Target, an IPExxxVDY family protein from a Bacteroidales bacterium: MSSINLIHLKQRKSHKLEGTHELPFALIAISCSESLLKTVWNINNKLNINLKEFETSIQLKENPNVFFPVFSDHSTSDVVFYNLIPNKSSNNLLVKELPRIDFIFELSGEIKKTEIVSIIKELKQIQGIVAAIEIEADRIKRKSAFIQL

Starting minibinder: MRPEIIAELRAIAEALERSMRDPNVKHPVEFPLDDDIYIRVRPDNRDEVLRRLDKMIRVFARRQ

Predicted complex (target, then binder):
Amino acid sequence: MSSINLIHLKQRKSHKLEGTHELPFALIAISCSESLLKTVWNINNKLNINLKEFETSIQLKENPNVFFPVFSDHSTSDVVFYNLIPNKSSNNLLVKELPRIDFIFELSGEIKKTEIVSIIKELKQIQGIVAAIEIEADRIKRKSAFIQL
Amino acid sequence: MRPEIIAELRAIAEALERSMRDPNVKHPVEFPLDDDIYIRVRPDNRDEVLRRLDKMIRVFARRQ
């Protein structure tokens, strides 16, 4: 009977707990040279989804004229929700930790890690997308804002 | 899936339902996302937002 090292078990449990993410979403940071609307169109075609402008936008309290439109598809999949949100509006940032990122692509619902990896590979093939990388939600202050989208 | 996330979504859905039953509420309903940002749900968009919230709650509850 092999004995399990107590230190190894402690490190495994700590790593497992850290890897057991409690947030219901994954965020993909996109750097892109194309416009928001063209990027929406390109993503819809590449991923075969139907992002449409949702009539609810994110607004700043101190300057309500600054808003971030939300493009959503909650209908194509029975279990996956898609949102694309510009990170920049009128010299303001939605995710301040990522000043060079143009769009945030959010996936929530029943999402496997392999599906996230596949989506990132497809996004990188879209004309104008310079970079697409998954964001660790713990690295951004406003992570709770994406729970409600 | 964390139970408090589902409870938060249900609370938003209940607040929207209350606003729809109140004939005096003809203005957008605002929900805070963080200290300095919020979303606004216009009266003609409340049904769609409720449908989205209901679906999210169902999907998230299945992961428990």

All structures and binding effects here are computed, and only experiments could confirm them.

## Mutant 1

Problem: Binder R63 packs against target G109 and E110 and hydrogen-bonds to G109's backbone. Would R63->M leave predicted binding unaffected?

Solution: No, it rises, and this mutant becomes the incumbent. M63 loses the hydrogen bond but keeps the packing, suggesting that a flexible nonpolar chain suits this spot.

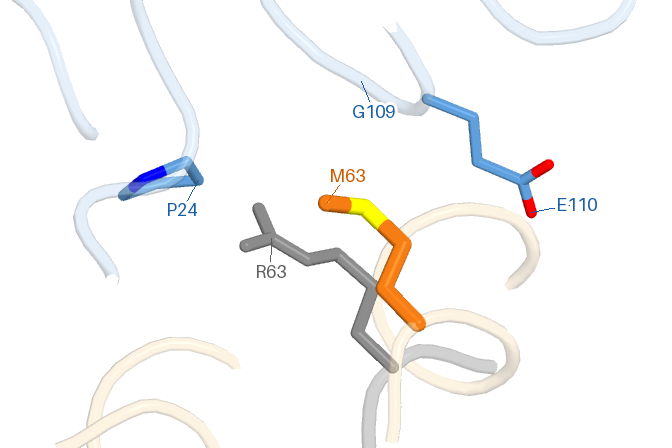
R63->M near target P24, G109 and E110, with the old side chain gray, the new orange and the target blue. Throughout, dashed lines are the polar contacts of just the one model drawn; the text goes by what most predictions agree on, which may be fewer bonds.

## Mutant 2

Problem: Binder R42 bonds to target E55 through a salt bridge and a hydrogen bond. Is R42->I tolerated without loss of predicted affinity?

Solution: Yes, with little change, so the incumbent stays. I42 makes no lasting target contact, so the salt bridge seems dispensable.

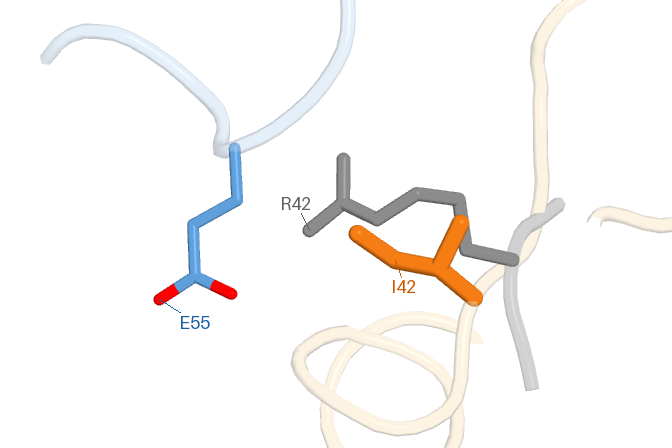
R42->I beside target E55.

## Mutant 3

Problem: Binder Y38 pairs backbones with target Q59 and lies against Q59, L60 and K61. Is the target predicted to be bound less tightly after Y38->F?

Solution: No, about equally tightly, and the incumbent remains. F38 preserves these contacts, so the hydroxyl apparently adds little.

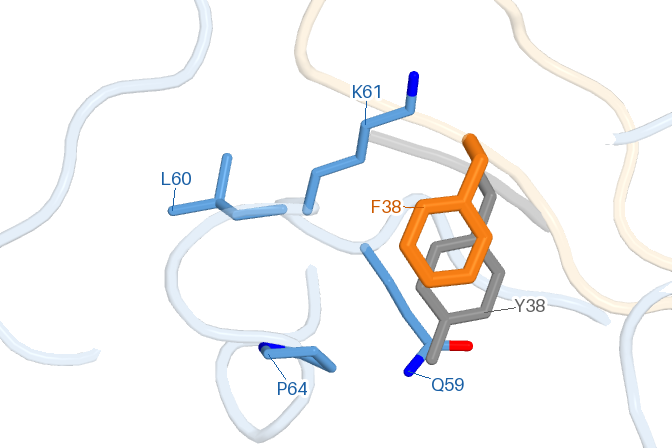
Y38->F with target Q59, L60 and K61.

## Mutant 4

Problem: Binder E8 forms a salt bridge with target R12, and binder L33 touches target I58, A145 and Q148. Would E8->A + L33->I leave modelled binding unchanged?

Solution: No, it drops, and the pair is discarded. A8 only grazes target L6, while I33 meets L6, S144 and A145. Either the lost charge pair or the altered packing could be responsible.

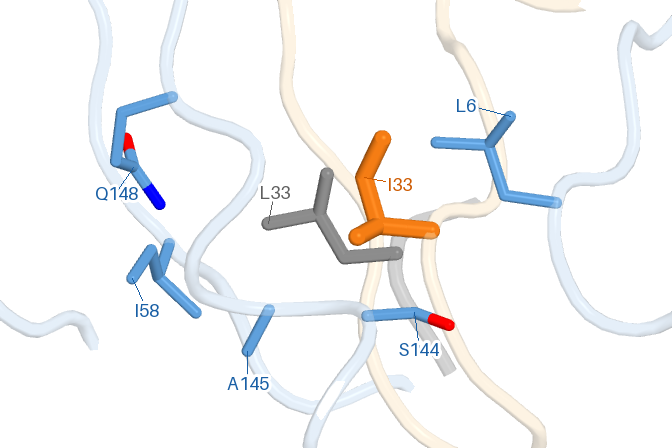
L33->I among target L6, I58, S144, A145 and Q148.

## Mutant 5

Problem: Binder F31 has no stable target contact, while Y38 lies along target Q59 to K61. Does predicted affinity survive F31->Y + Y38->R?

Solution: Yes, roughly unchanged, leaving the incumbent in place. Y31 stays off the target. R38 gives up L60 and K61 but adds a hydrogen bond to Q59 and retains the backbone pairing, which probably matters more than the ring.

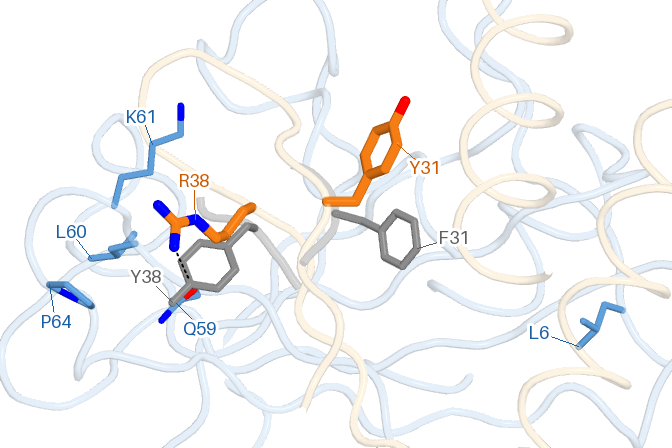
F31->Y + Y38->R near target L6, Q59, L60 and K61.

## Mutant 6

Problem: Binder D36 pairs backbones with target K61 and forms a salt bridge with R142; binder I39 touches target T56 and I58. Is weaker binding expected after D36->G + I39->L?

Solution: No, tighter, and both mutations enter the incumbent. G36 keeps only the backbone pairing, L39 touches target Q148, and binder L33 and D34 settle against target S144. Glycine may ease the turn between the binder's strands, but neither mutation is tested alone.

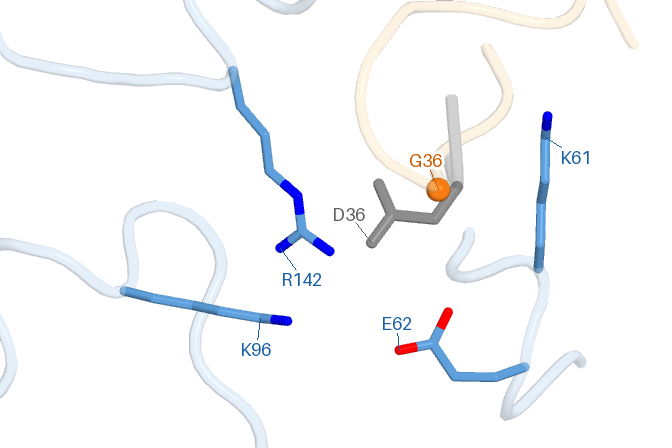
D36->G near target K61, K96 and R142.

## Mutant 7

Problem: Binder F60, on the second helix, rests against target P24, F81 and G109. Is predicted binding indifferent to F60->M?

Solution: No, it falls, so F60 stays. M60 reaches only P24. Reduced packing may contribute, though this does not establish that a ring is required.

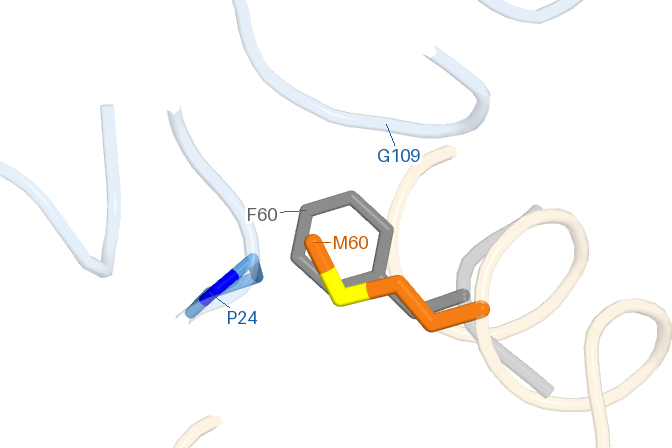
F60->M near target P24 and G109, with the old binder overlaid on the new pose.

## Mutant 8

Problem: Binder D54 has no lasting target contact, while F60 meets target P24, F81 and G109. Is D54->E + F60->L tolerated in the prediction?

Solution: No, affinity is lost and the incumbent holds. E54 remains off the target, and L60 keeps P24 and G109 but misses F81. Position 60 is the likelier cause, though it is not isolated.

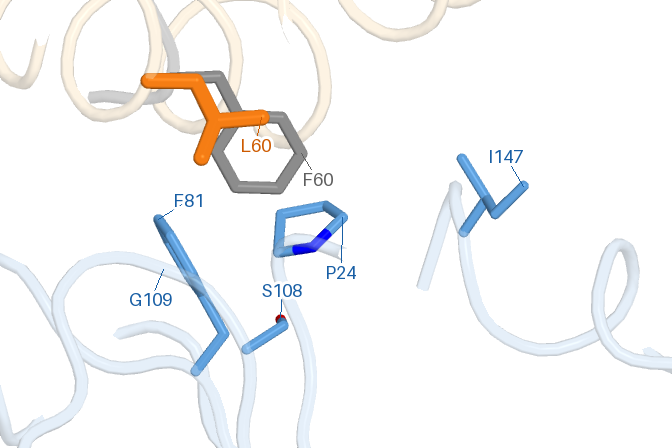
F60->L near target P24, F81 and G109.

## Mutant 9

Problem: Binder E30 only brushes target Q59, and binder Q64 has no stable contact. Will modelled binding loosen after E30->R + Q64->L?

Solution: No, it stays similar, and neither is kept. R30 still just brushes Q59 and L64 stays free, so both positions look peripheral.

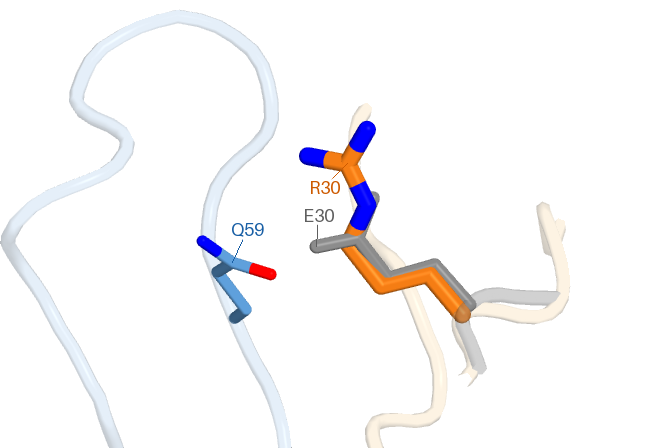
E30->R beside target Q59.

## Mutant 10

Problem: Binder I12 touches target Q148, and binder I37 sits against target I58, R142 and A145. Would I12->L + I37->T leave predicted binding unaffected?

Solution: Yes, essentially, so the incumbent stands. L12 keeps Q148, and T37 loses only A145. Threonine branches like isoleucine, which may preserve the fit.

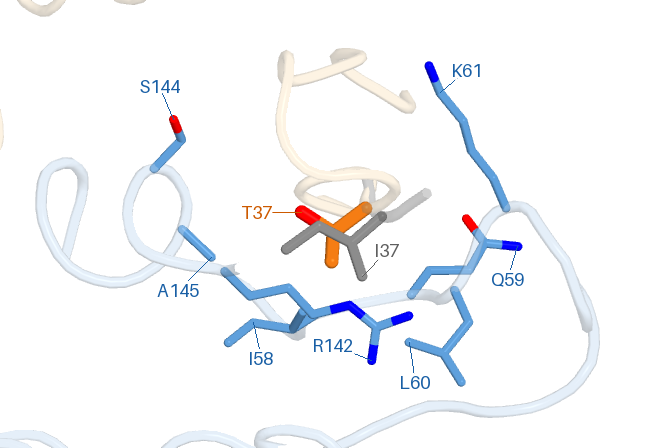
I37->T among target I58, R142 and A145.

## Mutant 11

Problem: Binder I37, on the second strand, contacts target I58, R142 and A145. Is I37->Y tolerated without loss of computed affinity?

Solution: No, the loss is large, and I37 stays. Y37 leaves R142 and A145 to lie against I58, Q59, L60 and F68, hydrogen-bonding to L93's backbone. Binder L33 and D34 lose contacts with target S144, suggesting that the bulky ring disturbs its neighbors.

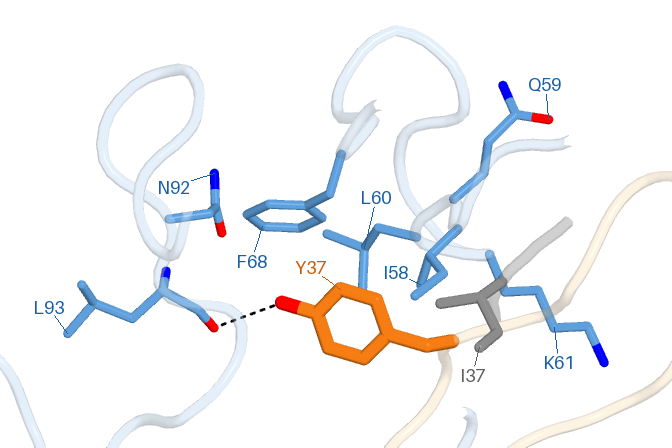
I37->Y with target I58, Q59, L60, F68 and L93.

## Mutant 12

Problem: Binder E8 now grazes target I147, and binder D44 sits near the like-charged target E55. Is the target predicted to be held less tightly after E8->Y + D44->Y?

Solution: Yes, far less tightly, and both are dropped. Y8 packs against I147, while Y44 makes no stable contact. Binder L9 and I12 lose target Q148, so the first helix may be displaced, but either mutation could be the cause.

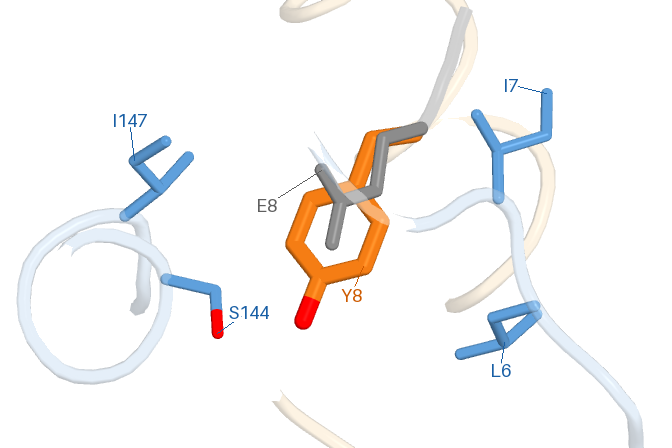
E8->Y near target L6, S144 and I147, with the old binder overlaid on the new pose.

## Mutant 13

Problem: Binder M56 nestles among target H74, F81, Q148 and L149. Would M56->S leave expected binding unchanged?

Solution: No, it drops sharply, so M56 stays. S56 scarcely reaches H74 and F81. The short polar side chain probably leaves a largely hydrophobic pocket unfilled.

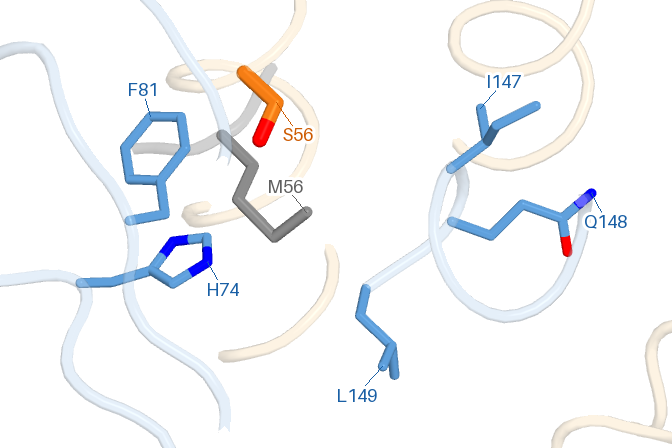
M56->S among target H74, F81, Q148 and L149.

## Mutant 14

Problem: Binder D35 touches target K141 and R142, with a salt bridge and backbone hydrogen bond to R142; binder F60 meets target P24, F81 and G109. Does predicted affinity withstand D35->E + F60->D?

Solution: Yes, nearly unchanged, and the incumbent remains. E35 loses only the salt bridge, while D60 has no lasting contact. The contacts do not explain why this pair fares better than the mutants carrying M60 or L60.

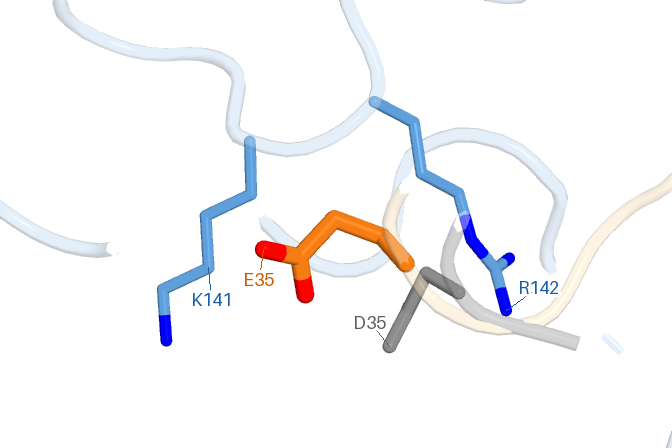
D35->E beside target K141 and R142.

## Mutant 15

Problem: Binder E48 touches target F54; binder K55 hydrogen-bonds to the backbones of target H74 and S77 and lies against D78 and F81. Will modelled binding weaken after E48->K + K55->R?

Solution: No, it is about equal, and neither is adopted. K48 adds a salt bridge to target E55, and R55 a hydrogen bond to D78's backbone. Lost backbone pairing at binder R40 and R42 may offset these gains.

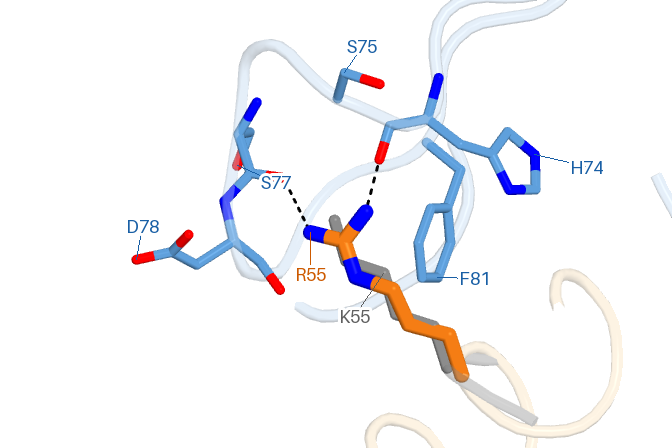
K55->R with target H74, S77, D78 and F81.

## Mutant 16

Problem: Binder I37 rests on target I58, R142 and A145. Would I37->T alone leave predicted binding unaffected?

Solution: Yes, essentially, and the incumbent is retained. T37 again keeps I58 and R142. Comparison with mutant 10 suggests that I12->L is also close to neutral.

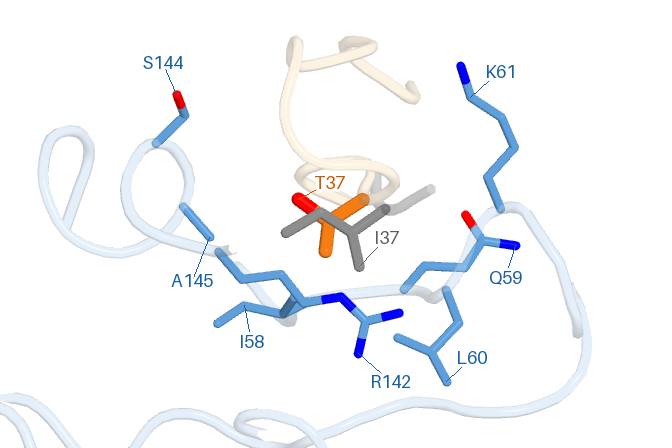
I37->T alone near target I58, R142 and A145.

## Mutant 17

Problem: Binder I12 touches target Q148, and binder R42 engages target E55 through packing, backbone pairing and a salt bridge. Is I12->L + R42->P tolerated without loss of predicted affinity?

Solution: Yes, it even improves, and both are carried forward. L12 keeps Q148, P42 simply packs against E55, and binder R2 gains a salt bridge with target D138. Since I12->L seemed neutral earlier, proline is the likelier contributor, perhaps by stiffening the loop, though it is not tested alone.

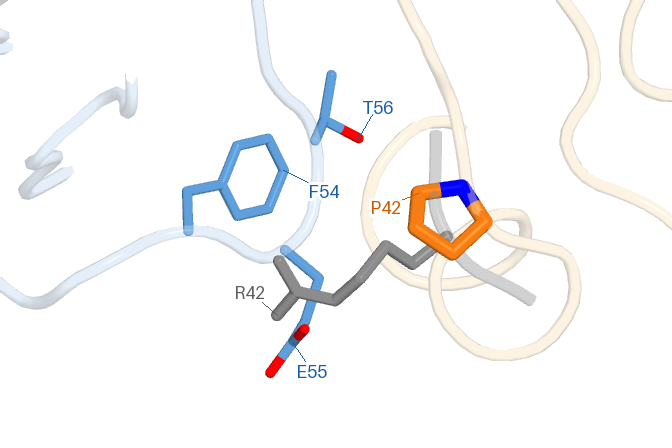
R42->P beside target F54, E55 and T56.

## The resulting design

The best design carries I12->L + D36->G + I39->L + R42->P + R63->M and is predicted to bind far better than the start.

Final sequence: MRPEIIAELRALAEALERSMRDPNVKHPVEFPLDDGIYLRVPPDNRDEVLRRLDKMIRVFARMQ

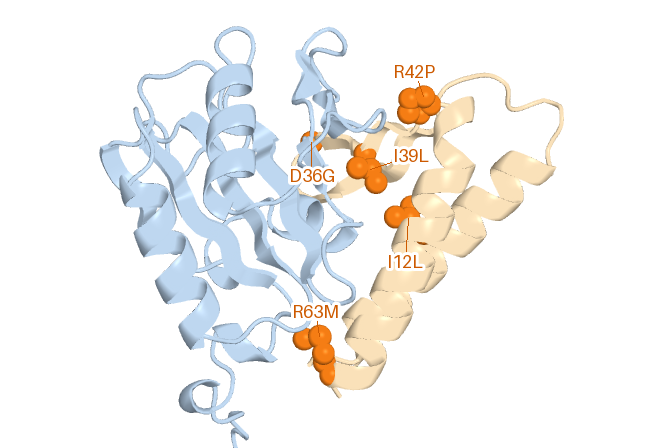
The final complex, with the target pale blue, the binder pale orange and mutated side chains as orange spheres.

## What the target wants

The predictions favor a binder whose backbone at positions 36, 38 and 40 pairs with target K61, Q59 and S57. Position 37 suits a compact branched side chain, while 38 accepts aromatics or arginine. Glycine at 36 with leucine at 39, and proline at 42 with leucine at 12, are favored as pairs.

On the binder's second helix, the predictions favor a long hydrophobic residue at 56 against target H74, F81 and L149, and methionine at 63 against G109 and E110. Phenylalanine is the safest choice at 60, though the evidence is mixed. Extra salt bridges bring no dependable predicted gain. Avoid serine at 56, a bulky ring at 37, methionine or leucine at 60, and the combinations E8->A + L33->I and E8->Y + D44->Y.